User: The target is Rho GTPase-activating protein gacHH from Dictyostelium discoideum.
Target sequence: SNKESLPFRRDVIEKVINHLRENSLDTEGIFRLSGNMESVRGIVKSFAHGEPNLSFEVHNISNALKHYLRSLDPPLIPYEFFLMLLDARKNEDAETIRNIFWKIPSDNRVVLTLLVDLMVKISENSNVNKMNSKNLSIVFGPTILKPRTPTLDRMALMTETQLQCGIIQTFIEDFHYIF
Starting antibody Fv: VH: EVQLVESGGDLVQPGGSLRLSCAASGFTFSHYYMHWVRQAPGKGLEWVSFISDDSLVIQYADSVKDRFTISRDNAKKSLYLQMTSLRAEDTAVYYCAKSKNDAFDIWGQGTLVTVSS VL: EIVMTQSPATLSVSPGERATLSCRASQSVRSDLHWYQQKPGQAPRRLIYNASTRATGIPARFSGSGSGTEFTLTISSLQSEDFAIYYCQQWLDMPPTFGGGTKVEIK

Predicted structure:
């Protein structure tokens, strides 16, 4: 049921991120390559019920986390921060991005910090796993940063997507400054 | 056998429209980002657009972003490029390409688009 | 966007000789640099990826080196079938960009 919104479960996400931190840094295409769809769907259901089942091949776990985050409503970065972050990115203003990050509710900030830290670790090993900050930004840009009301304007959508990816790339590349 | 086969290239007048298709076979199409790359006669390669595996991220070269639309149908293993408001400088062979590890590892043979009055 | 500059534009080489092709990036692309061969009337094919890794099926006479902003493709013993245009390409950052190409001509 990837079309249904799912509840934010901080403890579940933390367990999954910690599992991936221990098991995914050497995995080629992590978060980009698909897993087994039946397994992924079942794993996402286990996350939503609060009891994550991590007894699967690592691509199934990473895909499950990706799909779970996409199904959150509100998203990991709450809707009210969307336009502010996009404007700050448009102006290449990392200081403002940092200030906005620290206004995000504390549970979301903790999860976001762990998630971006995982992305930093993956990107530092990109010679092996082939997932640099640009590749990760494509995966996570539209996954964790979404507008409340999606635009119907094709040009606006393209610009928003570029900025969403840019924000994630800034998070990764300027991690120690922002977080 | 891994293949990408483009079709839909034609002679069109300036301001016209054209839809290109690319049929993929021999690999799991839904796992990979797909691209269009073009080459004007006697010129070098120019990246045109890409679309992520799930269609959530789409990017275009500045020269085409108001006029071209990339899309994919993973069930049909097909990539598309809808072109509108065509200009003479859009004249090129258009290649469908699959990326892996930031390189284009599989290319089609291309389809020729000619924009001329 | 990252500008890729290739030199020379044209290189005339006798069969059996060494050909050296250069590619320079306007900013560091680390090792995210790839080389393609395009023969007349054909689509490009990947030769080298990640600066120095030879693609499957590419003869050992092709080698790549470099990192950061300076990269080299070497053909150690040029064969008649190596007459082609060679392109470098990066995708460290959006958008992917190509060099202008080096045409290798057989003397």

Advisor: Every structure and binding effect described here is a computational prediction, not a measurement.

User: Number each chain sequentially, with H: for heavy, L: for light and no prefix for the target. Does H:F50->Y make a better or a worse binder?

Advisor: A far worse binder is predicted. H:F50, in CDR-H2, rests against I138, whereas the tyrosine variant has no reliable pose. The added hydroxyl may be hard to accommodate at this nonpolar contact.

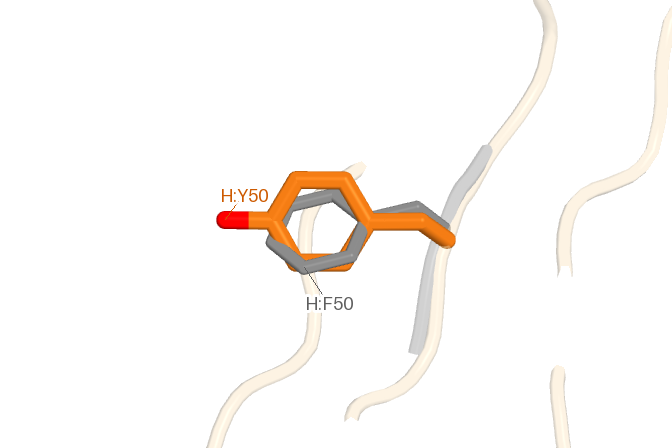
H:F50->Y, with the old side chain gray and the new one orange; target residues, blue in close-ups, are too distant to be drawn here. Here and below, any dashes link polar atoms that lie close in one sampled model; the discussion ignores those that don't recur across predictions.

User: Would ordering H:S52->Y give me a better binder than I have now?

Advisor: No, it is expected to be much worse. H:S52, in CDR-H2, only grazes I138, and with tyrosine the binder cannot be placed confidently. There may be no room for a ring.

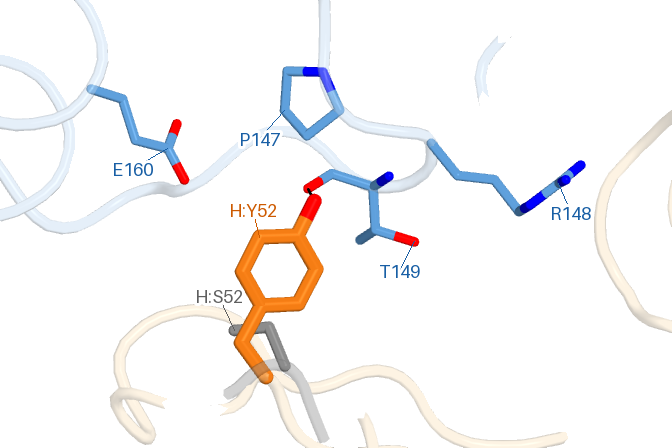
H:S52->Y, with the old binder overlaid on the new pose near P147, R148, T149 and E160.

User: Would H:Y33->L strengthen the binder's grip?

Advisor: No, it probably weakens the predicted grip. H:Y33, in CDR-H1, lies against R32 and I138, and leucine keeps only I138. Elsewhere, H:H31 gains a hydrogen bond to S34 while H:N101 leaves K130. An aromatic face may suit the arginine better than a branched chain does.

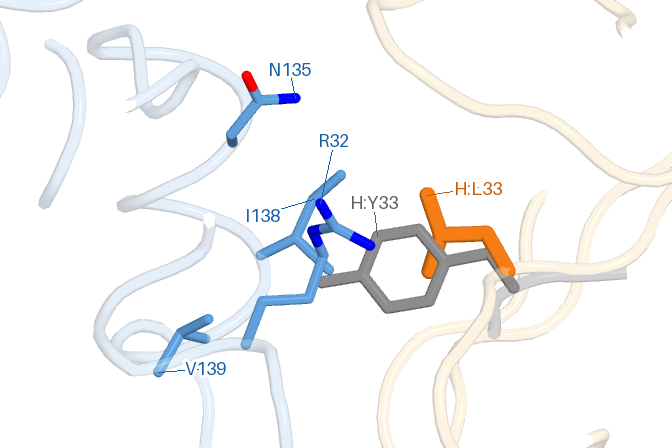
H:Y33->L with R32, N135, I138 and V139.

User: Does the L:D93->Q variant lose affinity?

Advisor: Yes, a large loss is predicted. L:D93, in CDR-L3, hydrogen-bonds to Q169 but sits near the like-charged E173. Glutamine should remove that repulsion, yet the variant has no dependable pose, so the contacts leave the loss unexplained.

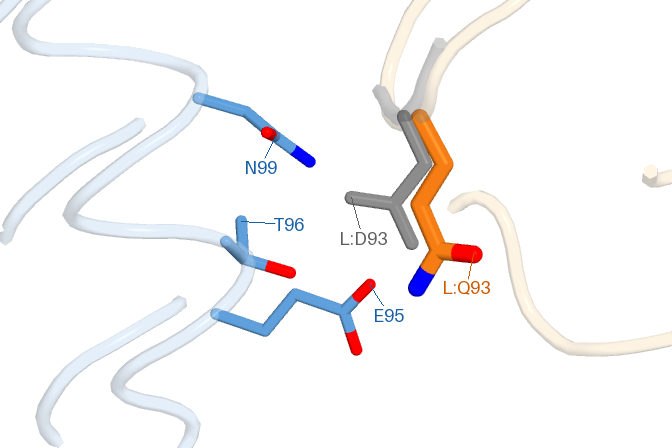
L:D93->Q, with the old binder overlaid on the new pose near E95, T96 and N99.

User: Is the binder better or worse with H:Y33->W?

Advisor: Better, by prediction, and this variant replaces the starting design as the reference. Tryptophan keeps the contacts with R32 and I138 and also reaches N135, although H:K65 loses touch with M155. The broader ring plausibly covers this partly polar, partly hydrophobic patch more fully.

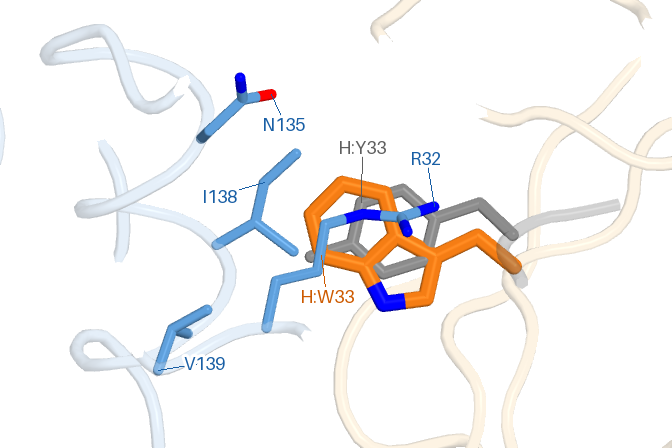
H:Y33->W with R32, N135, I138 and V139.

User: Would I get a better binder by ordering L:W91->M?

Advisor: No, the prediction is far worse than for the reference. L:W91, in CDR-L3, leans on K134 and makes a backbone hydrogen bond with it. Methionine leaves the pose uncertain, perhaps because a flexible chain supports the loop less well than a rigid ring.

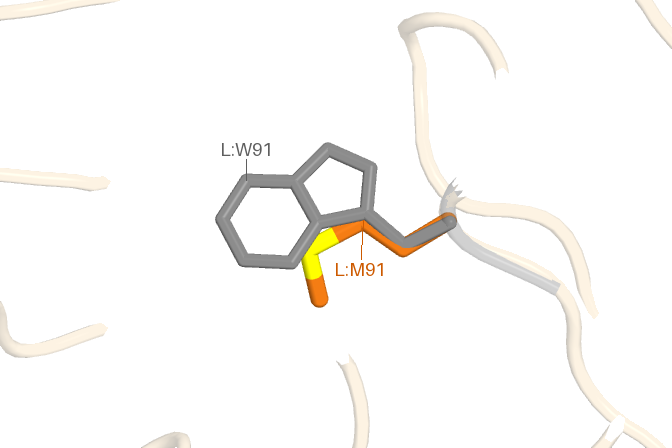
L:W91->M, with the old binder overlaid on the new pose and no target residue near enough to draw.

User: Would H:W33->H tighten the hold on the target?

Advisor: No, the modelled hold weakens greatly. Histidine still touches R32 and I138 and adds a hydrogen bond to R32, but gives up N135. H:S30 and H:H31 gain contacts around L33 and S34, while packing is lost between H:Y60 and M158, H:N101 and K130, and L:W91 and K134. Across the residues tried here, a large aromatic surface seems to matter more than an extra hydrogen bond.

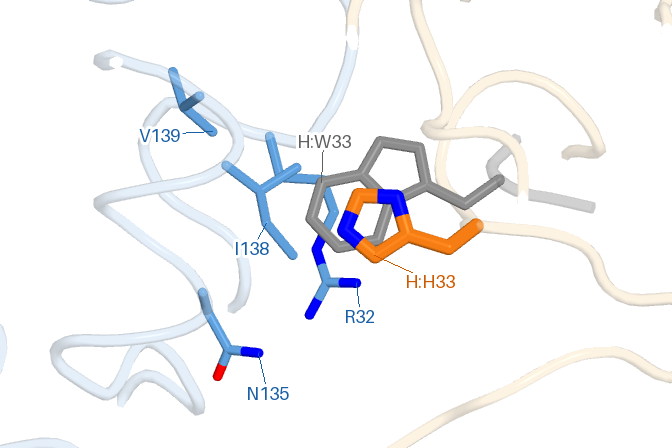
H:W33->H with R32, N135, I138 and V139.

User: Does L:N50->W cost affinity?

Advisor: No, it gains predicted affinity and joins H:W33 in the reference. Asparagine at this CDR-L2 position meets only K130, whereas tryptophan spreads over S126, N127 and K130. The wider contact may help, but so might simply removing the asparagine.

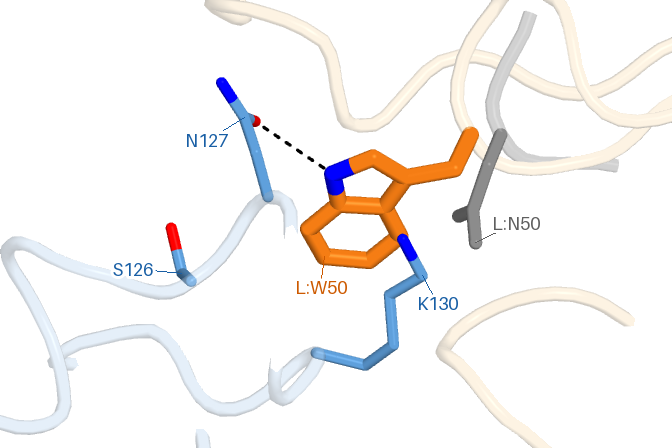
L:N50->W with S126, N127 and K130.

User: Does L:R30->S turn this into a better or a worse binder?

Advisor: Neither; predicted binding stays comparable, and the reference stands. L:R30, in CDR-L1, just brushes S123 and S126, and serine makes no lasting contact. Elsewhere, H:Y32 meets L33, H:D53 hydrogen-bonds to S34 and H:Y60 meets R154, without net benefit. The arginine appears to contribute little.

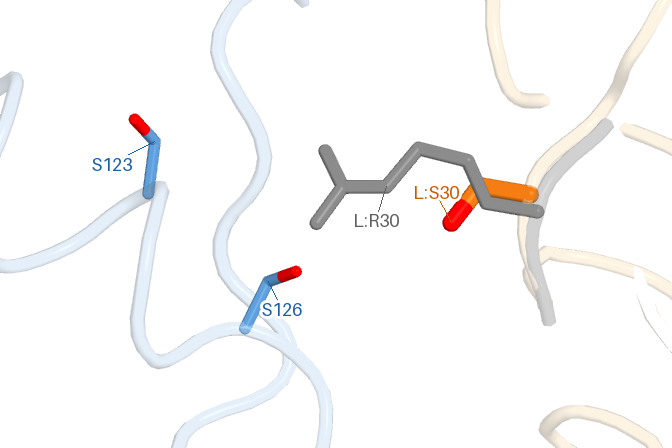
L:R30->S with S123 and S126.

User: Would ordering L:R30->T together with L:M94->Y improve on what I have?

Advisor: No, an equivalent binder is expected, so neither replacement is kept. Threonine drops the faint contacts with S123 and S126, and tyrosine, in CDR-L3, loses methionine's light touch on K134. H:Y60 gains packing and a hydrogen bond with R154, while H:Q59 lets go of Q162 and H:D102 loses its hydrogen bond to N132. These shifts may offset one another.

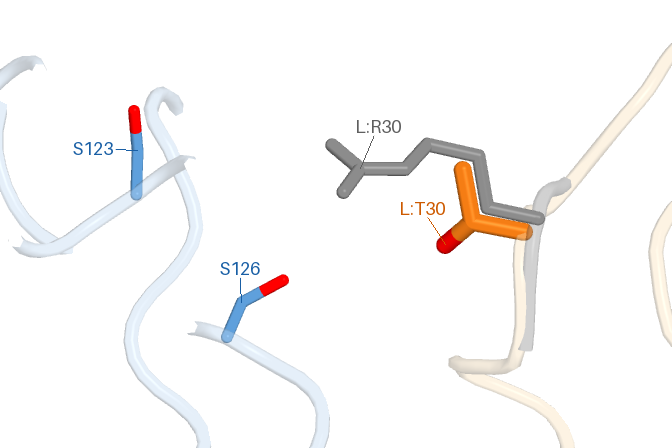
L:R30->T with S123 and S126.

User: Would L:Y49->Q with L:W50->G strengthen the grip?

Advisor: No, computed binding stays roughly where it is, and the reference is unchanged. The framework residue L:Y49 only skims K130, while L:W50 covers S126, N127 and K130; neither new residue holds a steady contact. H:K65 and H:D66 pick up M155, and hydrogen bonds from H:Q59 to Q162 and H:D102 to N135 disappear.

The contacts do not explain why losing the ring is tolerated. Its earlier gain may owe something to removing asparagine, or L:Q49 may compensate, but this trial cannot separate the two replacements.

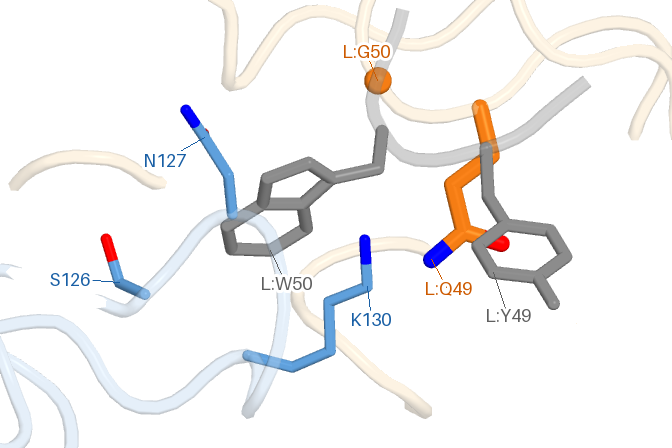
L:W50->G and L:Y49->Q with S126, N127 and K130.

User: Does the variant with H:S99->D and L:M94->W lose affinity?

Advisor: No, it is predicted to gain affinity, and both replacements enter the reference. In CDR-H3, serine's hydrogen bond to R32 becomes a salt bridge from aspartate, pairing a negative charge with the arginine that H:W33 already touches. L:W94 settles against K134 and I138, where methionine hardly reaches K134, and L:W91 also gains contact with I138. Either charge pairing or fuller packing could account for the gain in this trial.

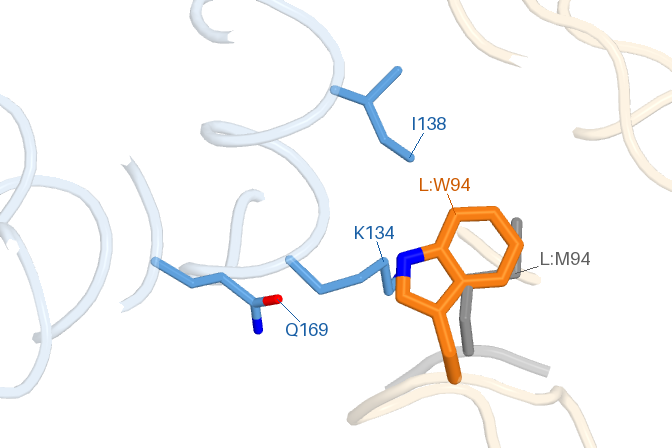
L:M94->W with K134, I138 and Q169.

User: How do you assess H:L56->W, as a better or a worse binder?

Advisor: Neither; it is comparable in the predictions, so leucine stays. In the reference, this CDR-H2 residue contacts P142, and tryptophan adds R70. H:D66 also gains M155, but H:D102 and L:W91 lose hydrogen bonds to N132, as does L:R30 to the S123 backbone. Extra bulk here seems to trade some contacts for others.

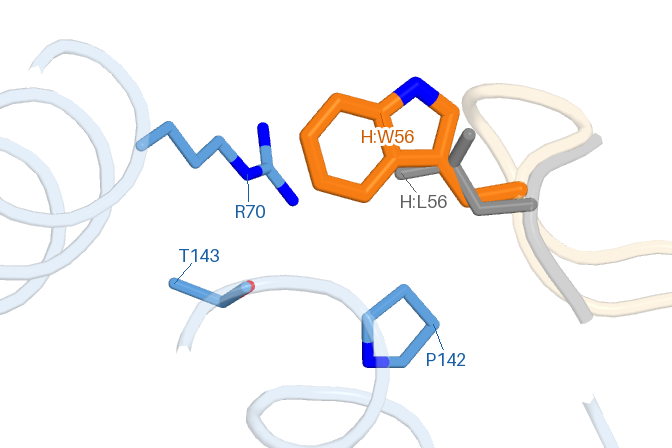
H:L56->W with R70, P142 and T143.

User: Would ordering L:W94->M give me a better binder?

Advisor: No, an equivalent one is predicted, and the reference keeps tryptophan. Methionine reduces the packing against K134 and I138 to a glancing touch. H:L56 gains R70, and L:R30 loses its hydrogen bond to the S123 backbone. Because this variant retains H:D99 and fares about as well, the aspartate probably supplies most of the paired gain.

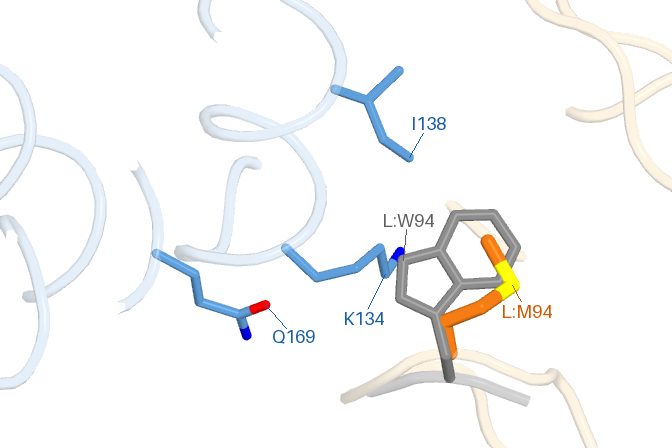
L:W94->M with K134, I138 and Q169.

User: Which design is best overall?

Advisor: The one carrying H:Y33->W, H:S99->D, L:N50->W and L:M94->W. It is predicted to bind far better than the start, with a confidently modelled interface.
Its sequence: VH: EVQLVESGGDLVQPGGSLRLSCAASGFTFSHYWMHWVRQAPGKGLEWVSFISDDSLVIQYADSVKDRFTISRDNAKKSLYLQMTSLRAEDTAVYYCAKDKNDAFDIWGQGTLVTVSS VL: EIVMTQSPATLSVSPGERATLSCRASQSVRSDLHWYQQKPGQAPRRLIYWASTRATGIPARFSGSGSGTEFTLTISSLQSEDFAIYYCQQWLDWPPTFGGGTKVEIK

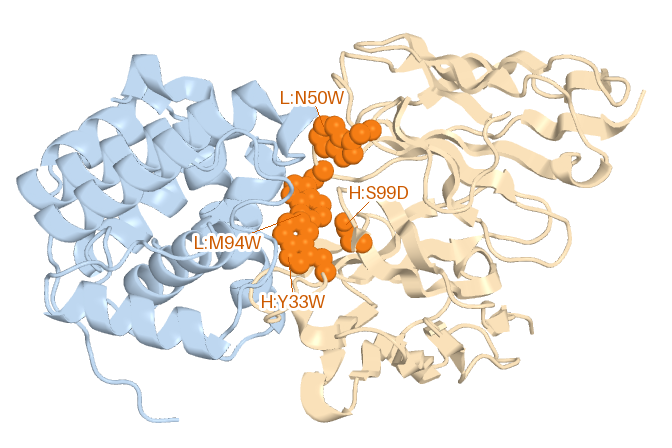
The whole final complex, with the target pale blue, the binder pale orange and side chains that differ from the start as orange spheres.

User: What does this target want from a binder?

Advisor: The predictions favor aromatic packing around I138 and acidic partners for the basic residues nearby. That means a large aromatic at H:33, best as tryptophan spanning R32, N135 and I138, with phenylalanine at H:50 and tryptophan at L:91. Aspartate is favored at H:99, facing R32, and at L:93, facing Q169. In the modelled complex, H:D102 also pairs with R32 and K134, H:D54 pairs with R70, and H:V57 nestles among I138, P142, T161 and C165, though no trial tests these three.

Tryptophan is favored over asparagine at L:50, but the ring is dispensable when L:G50 comes with L:Q49. Positions L:30, L:94 and H:56 tolerate the alternatives tried. The predictions argue against tyrosine at H:50 or H:52, histidine and probably leucine at H:33, methionine at L:91 and glutamine at L:93.